Client: A loop tryptophan stands out at this site on 2-amino-4-hydroxy-6-hydroxymethyldihydropteridine diphosphokinase from Acidithiobacillus ferrooxidans. How does my nanobody meet it?

Target: MIAWISIGSNLDLPVAQVRQALESLAAVPESTLLWHSHLYQTAPVGGVPQPAFVNAVARLQTALPDRDLLSHLQMLEAAAGRRRAEEIYWGPRVLDLDLLSYGSTHSTDPELTLPHP

Starting nanobody: QVQLQESGGGLVQAGDSLRLSCAASGRTFNIDRMGWFRQAPGKEREFVAGIDVADGSAHYADFVKGRFTISRDNVKNTVYLQMNSLKPEDTAVYYCAAKERPRYFGRSEETDYWGQGTQVTVSS

Predicted structure:
Amino acid sequence: MIAWISIGSNLDLPVAQVRQALESLAAVPESTLLWHSHLYQTAPVGGVPQPAFVNAVARLQTALPDRDLLSHLQMLEAAAGRRRAEEIYWGPRVLDLDLLSYGSTHSTDPELTLPHP
Amino acid sequence: QVQLQESGGGLVQAGDSLRLSCAASGRTFNIDRMGWFRQAPGKEREFVAGIDVADGSAHYADFVKGRFTISRDNVKNTVYLQMNSLKPEDTAVYYCAAKERPRYFGRSEETDYWGQGTQVTVSS
């Protein structure tokens, strides 16, 4: 299956966060990182004042089921957050990994909406 | 929406232990962290402990000094705070909290949910 993944960060050295996330994606079990974009900057969405995002997009070939892949992405996000001091632990997350699409799968499940809206 | 129900507070003596529980219900699938905050009279609410839902990793405020332990029961969607060696300065209302991260490209705002709080009073 071909999965498209969005990577974003706007906190705690965002370029380094995105680069480390790309390295971590290459190590996901039963998967091969086929391609990733250059890093690019975007304005935040949703109207909350916050720093601009550094982003990338990745194409992953995977034998993992879509829900298992999502679980791995969530674990990578959590691991990136653990480097913060405890007093800022509850702050905004430092890394976002979003599953944009998974093959030709369509899902309306709120836990795993595919393609990503 | 997510509802949080705390229990386990009460009045105890210095040196005693208490175990707080927080049961989460509702649409919990986007919750990525759960934790505990406390607020003593005349003070701001402060972080006590948190747990990552994805892998169960725990995080503590410095003042905890190994006295409290956070844990989670994935089956019951319940988070616990085991508080040992309680001191009078631990007297506060303890709030369960959950942080929601929606799975949407382009970033929705994170949402915090709060319980009603449970009183912990430690007498000297």

Consultant: Every structure and binding effect we discuss is a computational prediction, not a measurement. Numbering is sequential along each chain, without an antibody scheme. Target Trp90 lies against binder Arg33, Phe37, Ala97 and Lys99. CDR2 meets target Arg82, while CDR3 reaches the target's Asp96 and Asp98. Each variant is compared with the reference, meaning the best design so far.

Client: What about asparagine in place of Asp55, glutamate in place of Arg103 and phenylalanine in place of Arg107?

Consultant: That ranks worse, with no reliable pose. Binder Asp55 gives up the charge that pairs with target Arg82, and CDR3 loses two positive charges near an acidic strand. Either could matter.

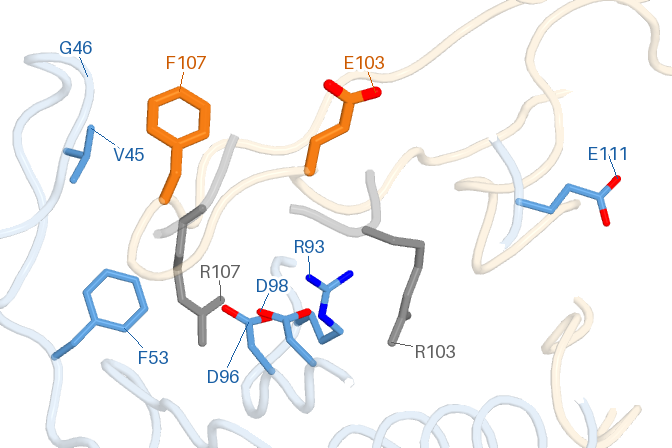
Phenylalanine in place of Arg107 and glutamate in place of Arg103 near target Phe53, Asp96 and Asp98, with old side chains gray, new ones orange and target residues blue. In every panel, a dashed line is a polar contact in that particular model; the text goes by what most predictions agree on, which may be fewer bonds.

Client: Methionine in place of Lys99, with tryptophan in place of Pro102?

Consultant: The modelled interface deteriorates, and the placement becomes uncertain. Methionine cannot reproduce the lysine's hydrogen bond to the backbone of target Trp90, though the added tryptophan's bulk might also interfere.

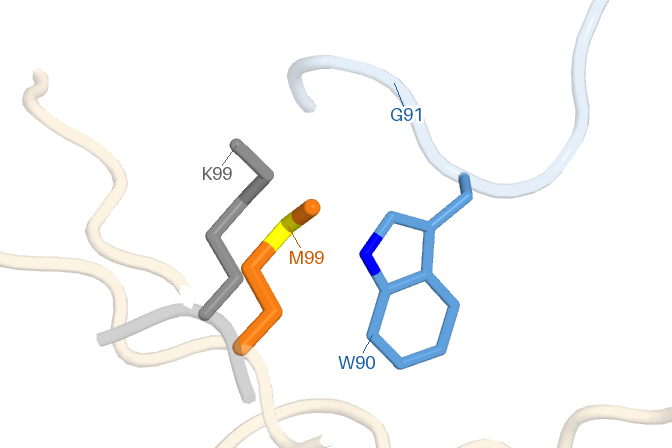
Methionine in place of Lys99, beside target Trp90 and Gly91.

Client: Glutamine in place of Ile51 and tyrosine in place of Arg103?

Consultant: The ranking hardly moves. The glutamine's backbone bonds to target Tyr89, and the new tyrosine rests against target Leu70, Leu112 and His116. Losses elsewhere, including binder Asp112's hydrogen bond to target Trp90, may offset the gains.

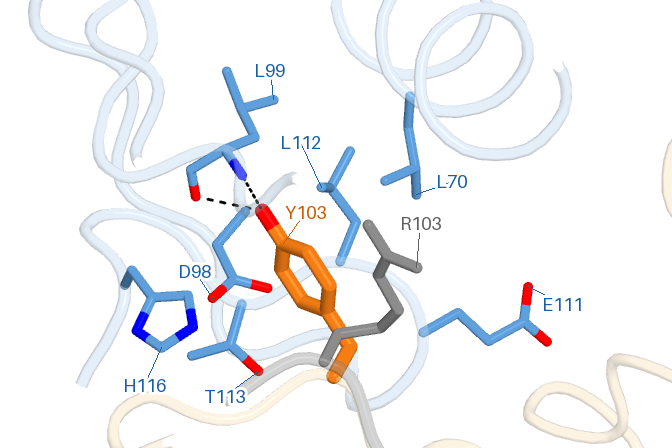
Tyrosine in place of Arg103, near target Leu70, Leu112 and His116.

Client: Leucine in place of Gly50, glycine in place of Ala98 and aspartate in place of Glu110?

Consultant: It ranks about the same. Leucine adds packing against target Tyr89 and Trp90. The shorter aspartate loses the salt bridge to target Arg93, but binder Asp52 picks one up while giving up its hydrogen bonds to Tyr89.

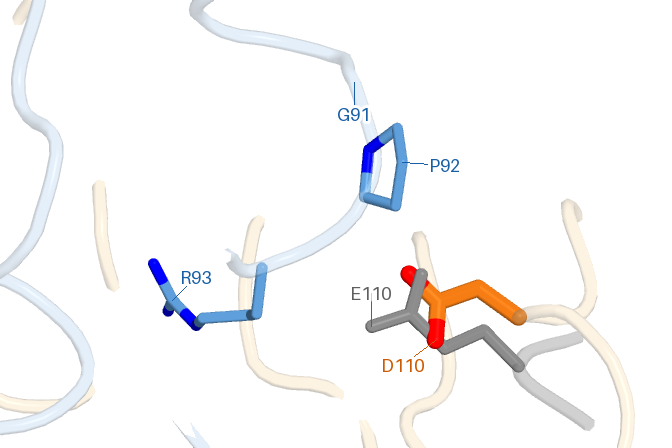
Aspartate in place of Glu110, near target Pro92 and Arg93.

Client: Phenylalanine in place of Arg33, plus asparagine in place of Asp112?

Consultant: The modelled interaction gets far weaker, leaving no trustworthy pose. Both original residues hold the target's tryptophan loop: the CDR1 arginine bonds to its backbone at Tyr89 and Gly91, and the aspartate to Trp90. Their effects cannot be separated here.

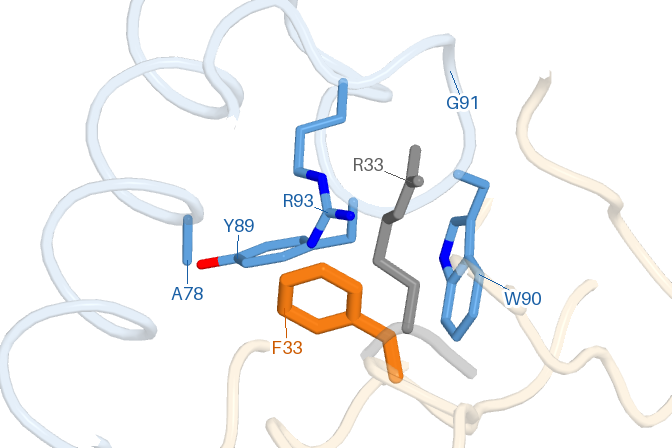
Phenylalanine in place of Arg33, near target Tyr89, Trp90 and Gly91.

Client: How about serine in place of Phe29 and tyrosine in place of Arg107?

Consultant: This variant ranks worse and cannot be placed confidently. Serine lacks the ring that covers target Pro110 and Glu111, while tyrosine removes a positive charge near target Asp96.

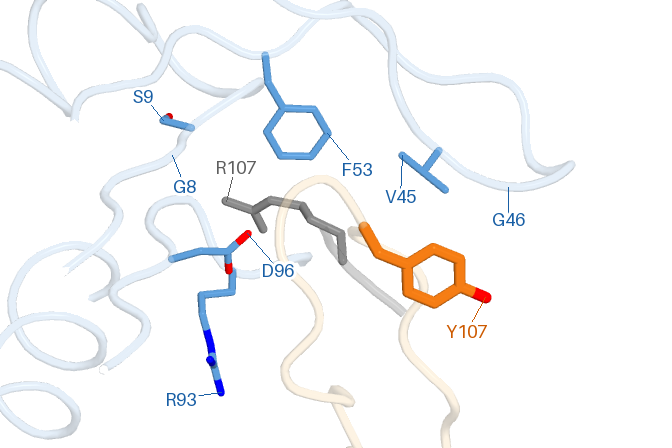
Tyrosine in place of Arg107, near target Val45, Phe53 and Asp96.

Client: Tyrosine in place of Lys99, asparagine in place of Tyr104 and methionine in place of Arg107?

Consultant: The modelled interaction weakens, and its geometry is unresolved. Of the three original residues, only the lysine has firm contacts, with target Trp90. Losing it is plausibly costly, although binder Arg107 is again among those replaced.

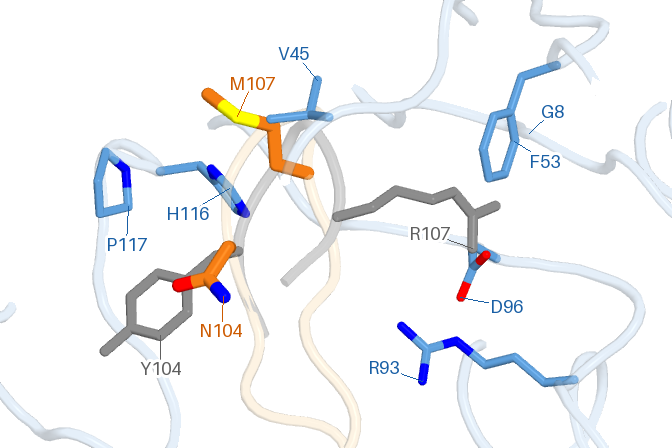
Methionine in place of Arg107 and asparagine in place of Tyr104, overlaid on the reference pose near target Phe53 and His116.

Client: Tyrosine in place of Phe29, with threonine in place of Arg101?

Consultant: The modelled interface holds level. Tyrosine preserves the aromatic packing on target Pro110 and Glu111. Threonine gives up salt bridges to target Glu77, Asp96 and Asp98, but also removes a positive charge beside target Arg93, which may compensate.

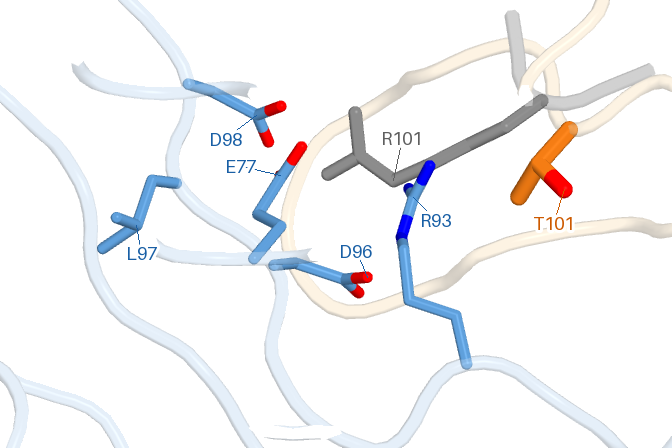
Threonine in place of Arg101, near target Glu77, Arg93 and Asp96.

Client: Leucine in place of Tyr104 and glutamate in place of Asp112?

Consultant: There is little change in rank. Leucine only grazes target His116, as tyrosine does. Glutamate keeps the negative charge but loses the hydrogen bond to target Trp90, so that bond seems dispensable.

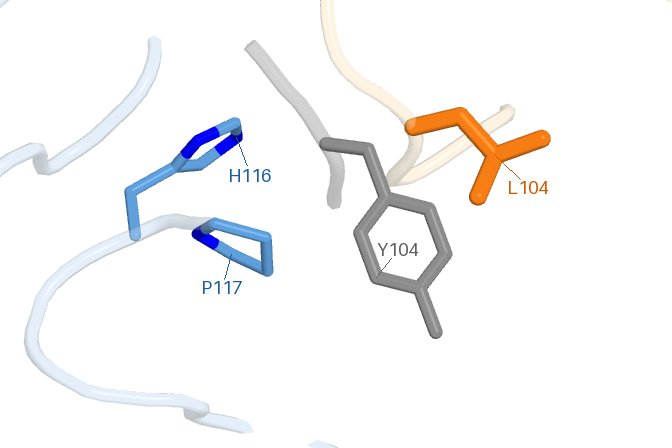
Leucine in place of Tyr104, near target His116 and Pro117.

Client: Glutamate in place of Ser57 and valine in place of Glu109?

Consultant: The modelled interface improves, and this becomes the reference. The new glutamate lies against target Arg82 without serine's hydrogen bond, and valine keeps the contact with target Val48. An acid near arginine and a nonpolar group against valine are both plausible matches, but no new contact at either position explains the gain.

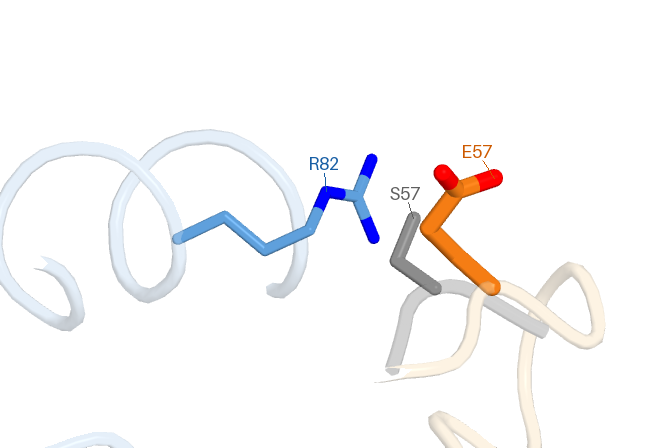
Glutamate in place of Ser57, beside target Arg82.

Client: From there, tyrosine in place of both Arg101 and Arg107?

Consultant: It ranks worse. In this reference, binder Arg107 bonds to target Ser6, Ile7 and Asn55 and pairs with Asp98, whereas its replacement merely rests on target Val45 and Gly46. Binder Tyr101 offers a hydrogen bond to target Asp96 instead of salt bridges. Neutral rings probably suit this acidic patch less well.

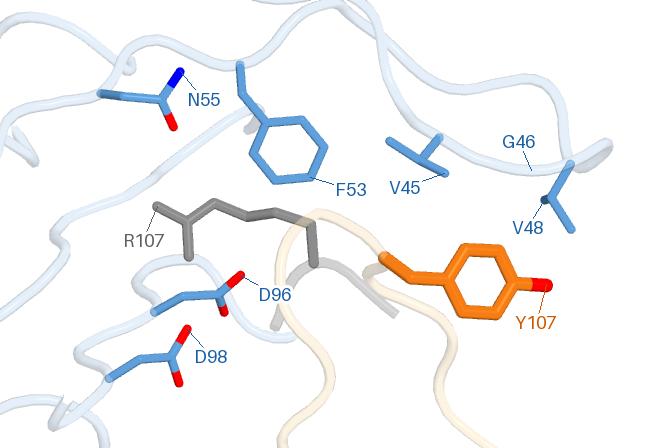
Tyrosine in place of Arg107, near target Val45, Asn55 and Asp98.

Client: Aspartate in place of Gly50, with glutamine in place of Asp112?

Consultant: The modelled interface deteriorates sharply, with no dependable pose. Aspartate may bury a charge beside target Tyr89, where leucine is tolerated. Glutamine, like asparagine earlier, removes the negative charge near target Trp90 that glutamate preserves.

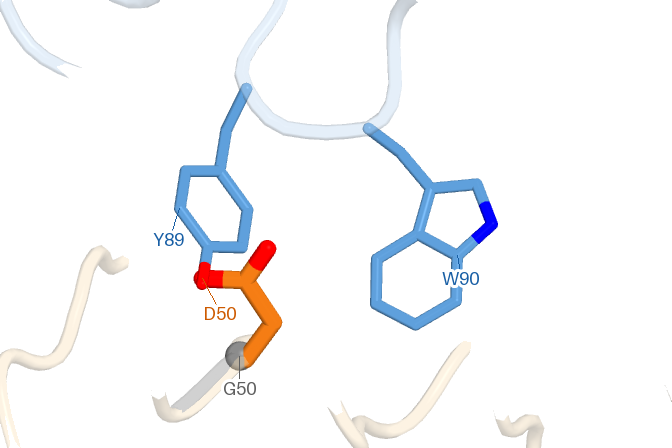
Aspartate in place of Gly50, overlaid on the reference pose near target Tyr89 and Trp90.

Client: Isoleucine in place of Ala97, arginine in place of Lys99 and histidine in place of Arg107?

Consultant: The modelled interaction gets weaker. The first two replacements maintain contact with target Trp90. Histidine bonds to target Asn55 and Asp96 but, being shorter and mostly neutral, lacks the salt bridge to Asp98. That may contribute, as may binder Arg33's lost bond to target Gly91.

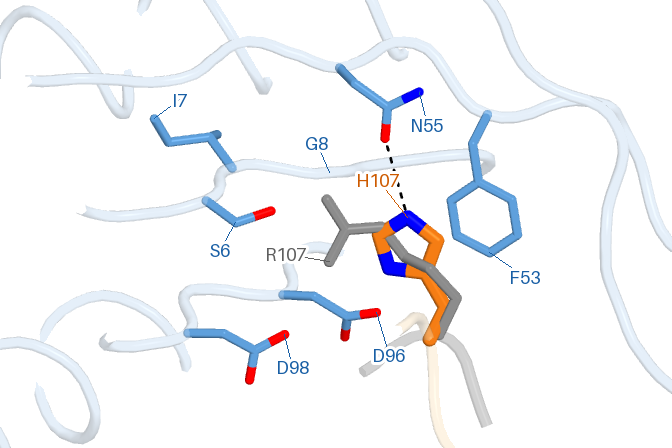
Histidine in place of Arg107, near target Asn55, Asp96 and Asp98.

Client: Methionine in place of Arg33, glutamate in place of Ala54 and proline in place of Glu110?

Consultant: That ranks far worse, and no clear pose emerges. Methionine and proline cannot make the original side chains' hydrogen bonds to the backbone of the target's tryptophan loop. Glutamate may also crowd target Gln74 and Met75, where alanine fits.

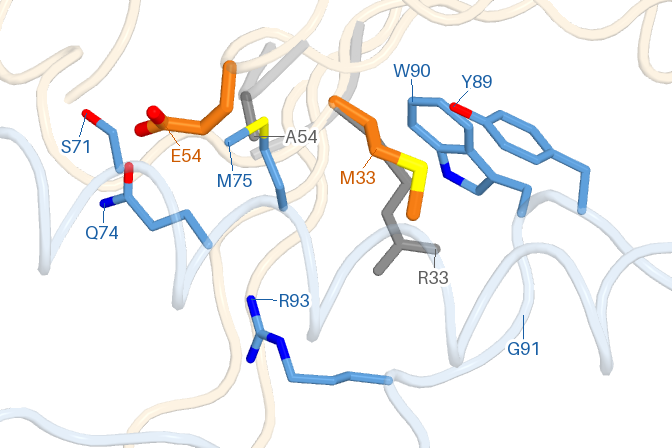
Methionine in place of Arg33 and glutamate in place of Ala54, overlaid on the reference pose near target Met75 and Trp90.

Client: Isoleucine in place of Ala98, glycine in place of Arg103 and proline in place of Tyr104?

Consultant: Together they weaken the modelled interaction. Isoleucine only brushes target Trp90, glycine loses the backbone bond to target His116, and proline gains packing on His116 and Asp98. These contacts explain little, so altered CDR3 flexibility or charge may be responsible.

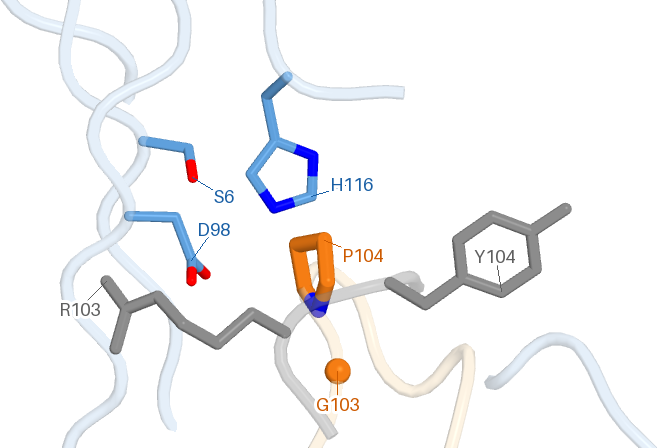
Glycine in place of Arg103 and proline in place of Tyr104 near target Asp98 and His116, with the old binder overlaid on the new pose.

Client: Aspartate in place of Gly56 and asparagine in place of His59?

Consultant: This ranks better, so both replacements carry forward. The aspartate makes no consistent contact, and asparagine sits against target Tyr89 as histidine does. The benefit may be indirect: target Arg93 gains a salt bridge with binder Asp52 and now has its charge near binder Arg33 rather than Arg101.

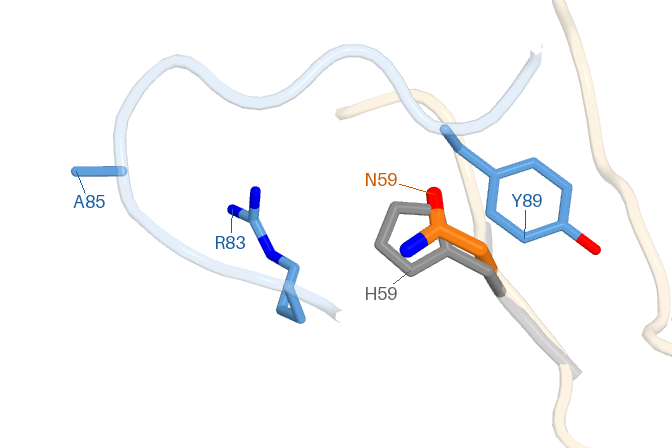
Asparagine in place of His59, beside target Tyr89.

Client: Glutamate in place of Arg33, isoleucine in place of Pro102 and glutamate in place of Tyr104?

Consultant: The modelled interaction gets stronger, making this the reference. Binder Glu33 loses the arginine's hydrogen bonds but still lies against target Trp90, and may relieve repulsion with target Arg93. Binder Glu104 meets target Val45, while Ile102 has no lasting contact. The framework also gains contacts with target Tyr89 and Trp90. No single replacement can take the credit.

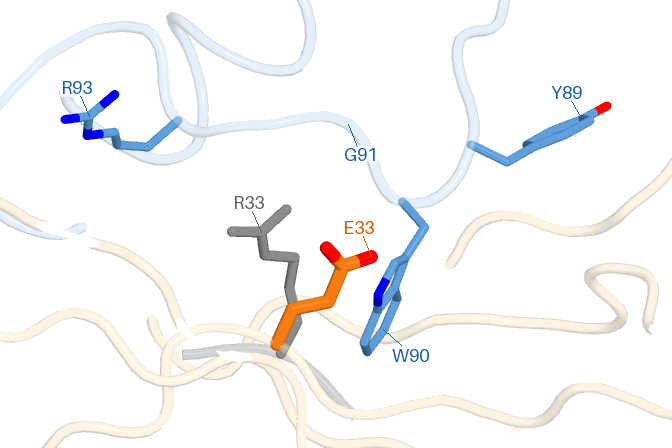
Glutamate in place of Arg33, near target Trp90 and Arg93.

Client: Glutamine in place of Asp55 and methionine in place of Ser108?

Consultant: It ranks much worse, without a credible pose. Glutamine cannot form the salt bridge to target Arg82. The small serine bonds to target Gln50, Arg93 and Asp96 through its backbone and hydroxyl, a network that methionine probably disrupts.

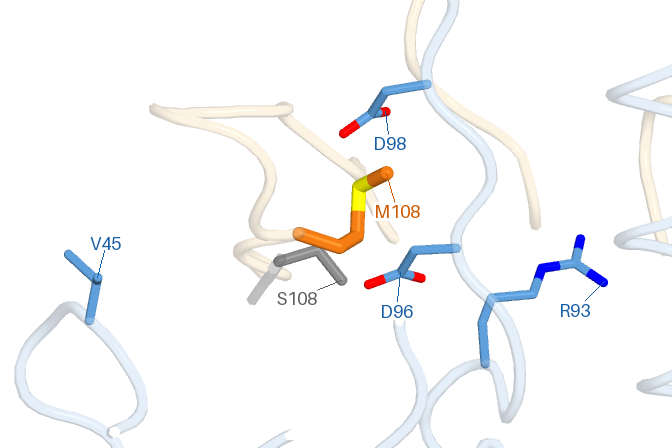
Methionine in place of Ser108, near target Arg93 and Asp96.

Client: Which design comes out best overall?

Consultant: The current reference, carrying Glu33, Asp56, Glu57, Asn59, Ile102, Glu104 and Val109. It ranks far better than the start, and its interface is predicted with confidence.

Final nanobody: QVQLQESGGGLVQAGDSLRLSCAASGRTFNIDEMGWFRQAPGKEREFVAGIDVADDEANYADFVKGRFTISRDNVKNTVYLQMNSLKPEDTAVYYCAAKERIREFGRSVETDYWGQGTQVTVSS

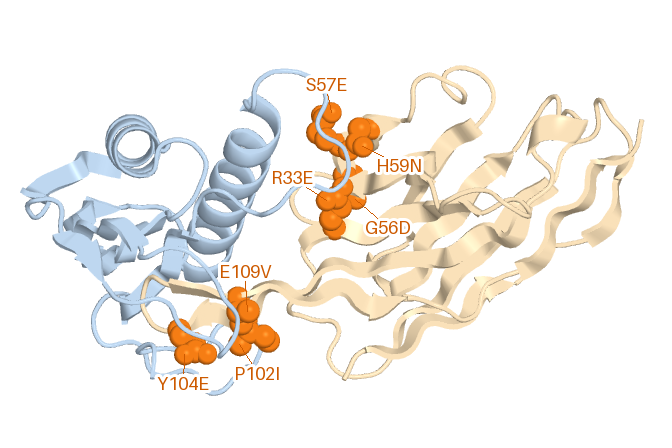
The whole final complex, with the target pale blue, the binder pale orange and side chains that differ from the start as orange spheres.

Client: So what does this target want from a binder?

Consultant: Replacements always come in groups here, so each preference is an inference. The predictions favor enclosing target Trp90 with binder Phe37, Phe47, Ala97 and Lys99, flanked by acids at positions 33 and 112. They favor an acidic CDR2 around target Arg82, especially Asp55, with a small residue at binder position 54 and an aromatic one at 29.

In CDR3, they favor arginines facing target Glu77, Asp96 and Asp98. Binder Arg101 and Arg103 make those final salt bridges, although each tolerates a neutral replacement in one variant. Binder Gly106 and Ser108 supply hydrogen bonds with little bulk, and Arg107 ends up against target Val45 and Phe53, bonded to the backbone of Ala43.

Every variant replacing binder Asp55, Lys99 or Arg107 ranks worse. The predictions also discourage neutral amides at binder position 112, hydrophobic residues at 33, acids at 50 or 54, proline at 110 and bulk at 108.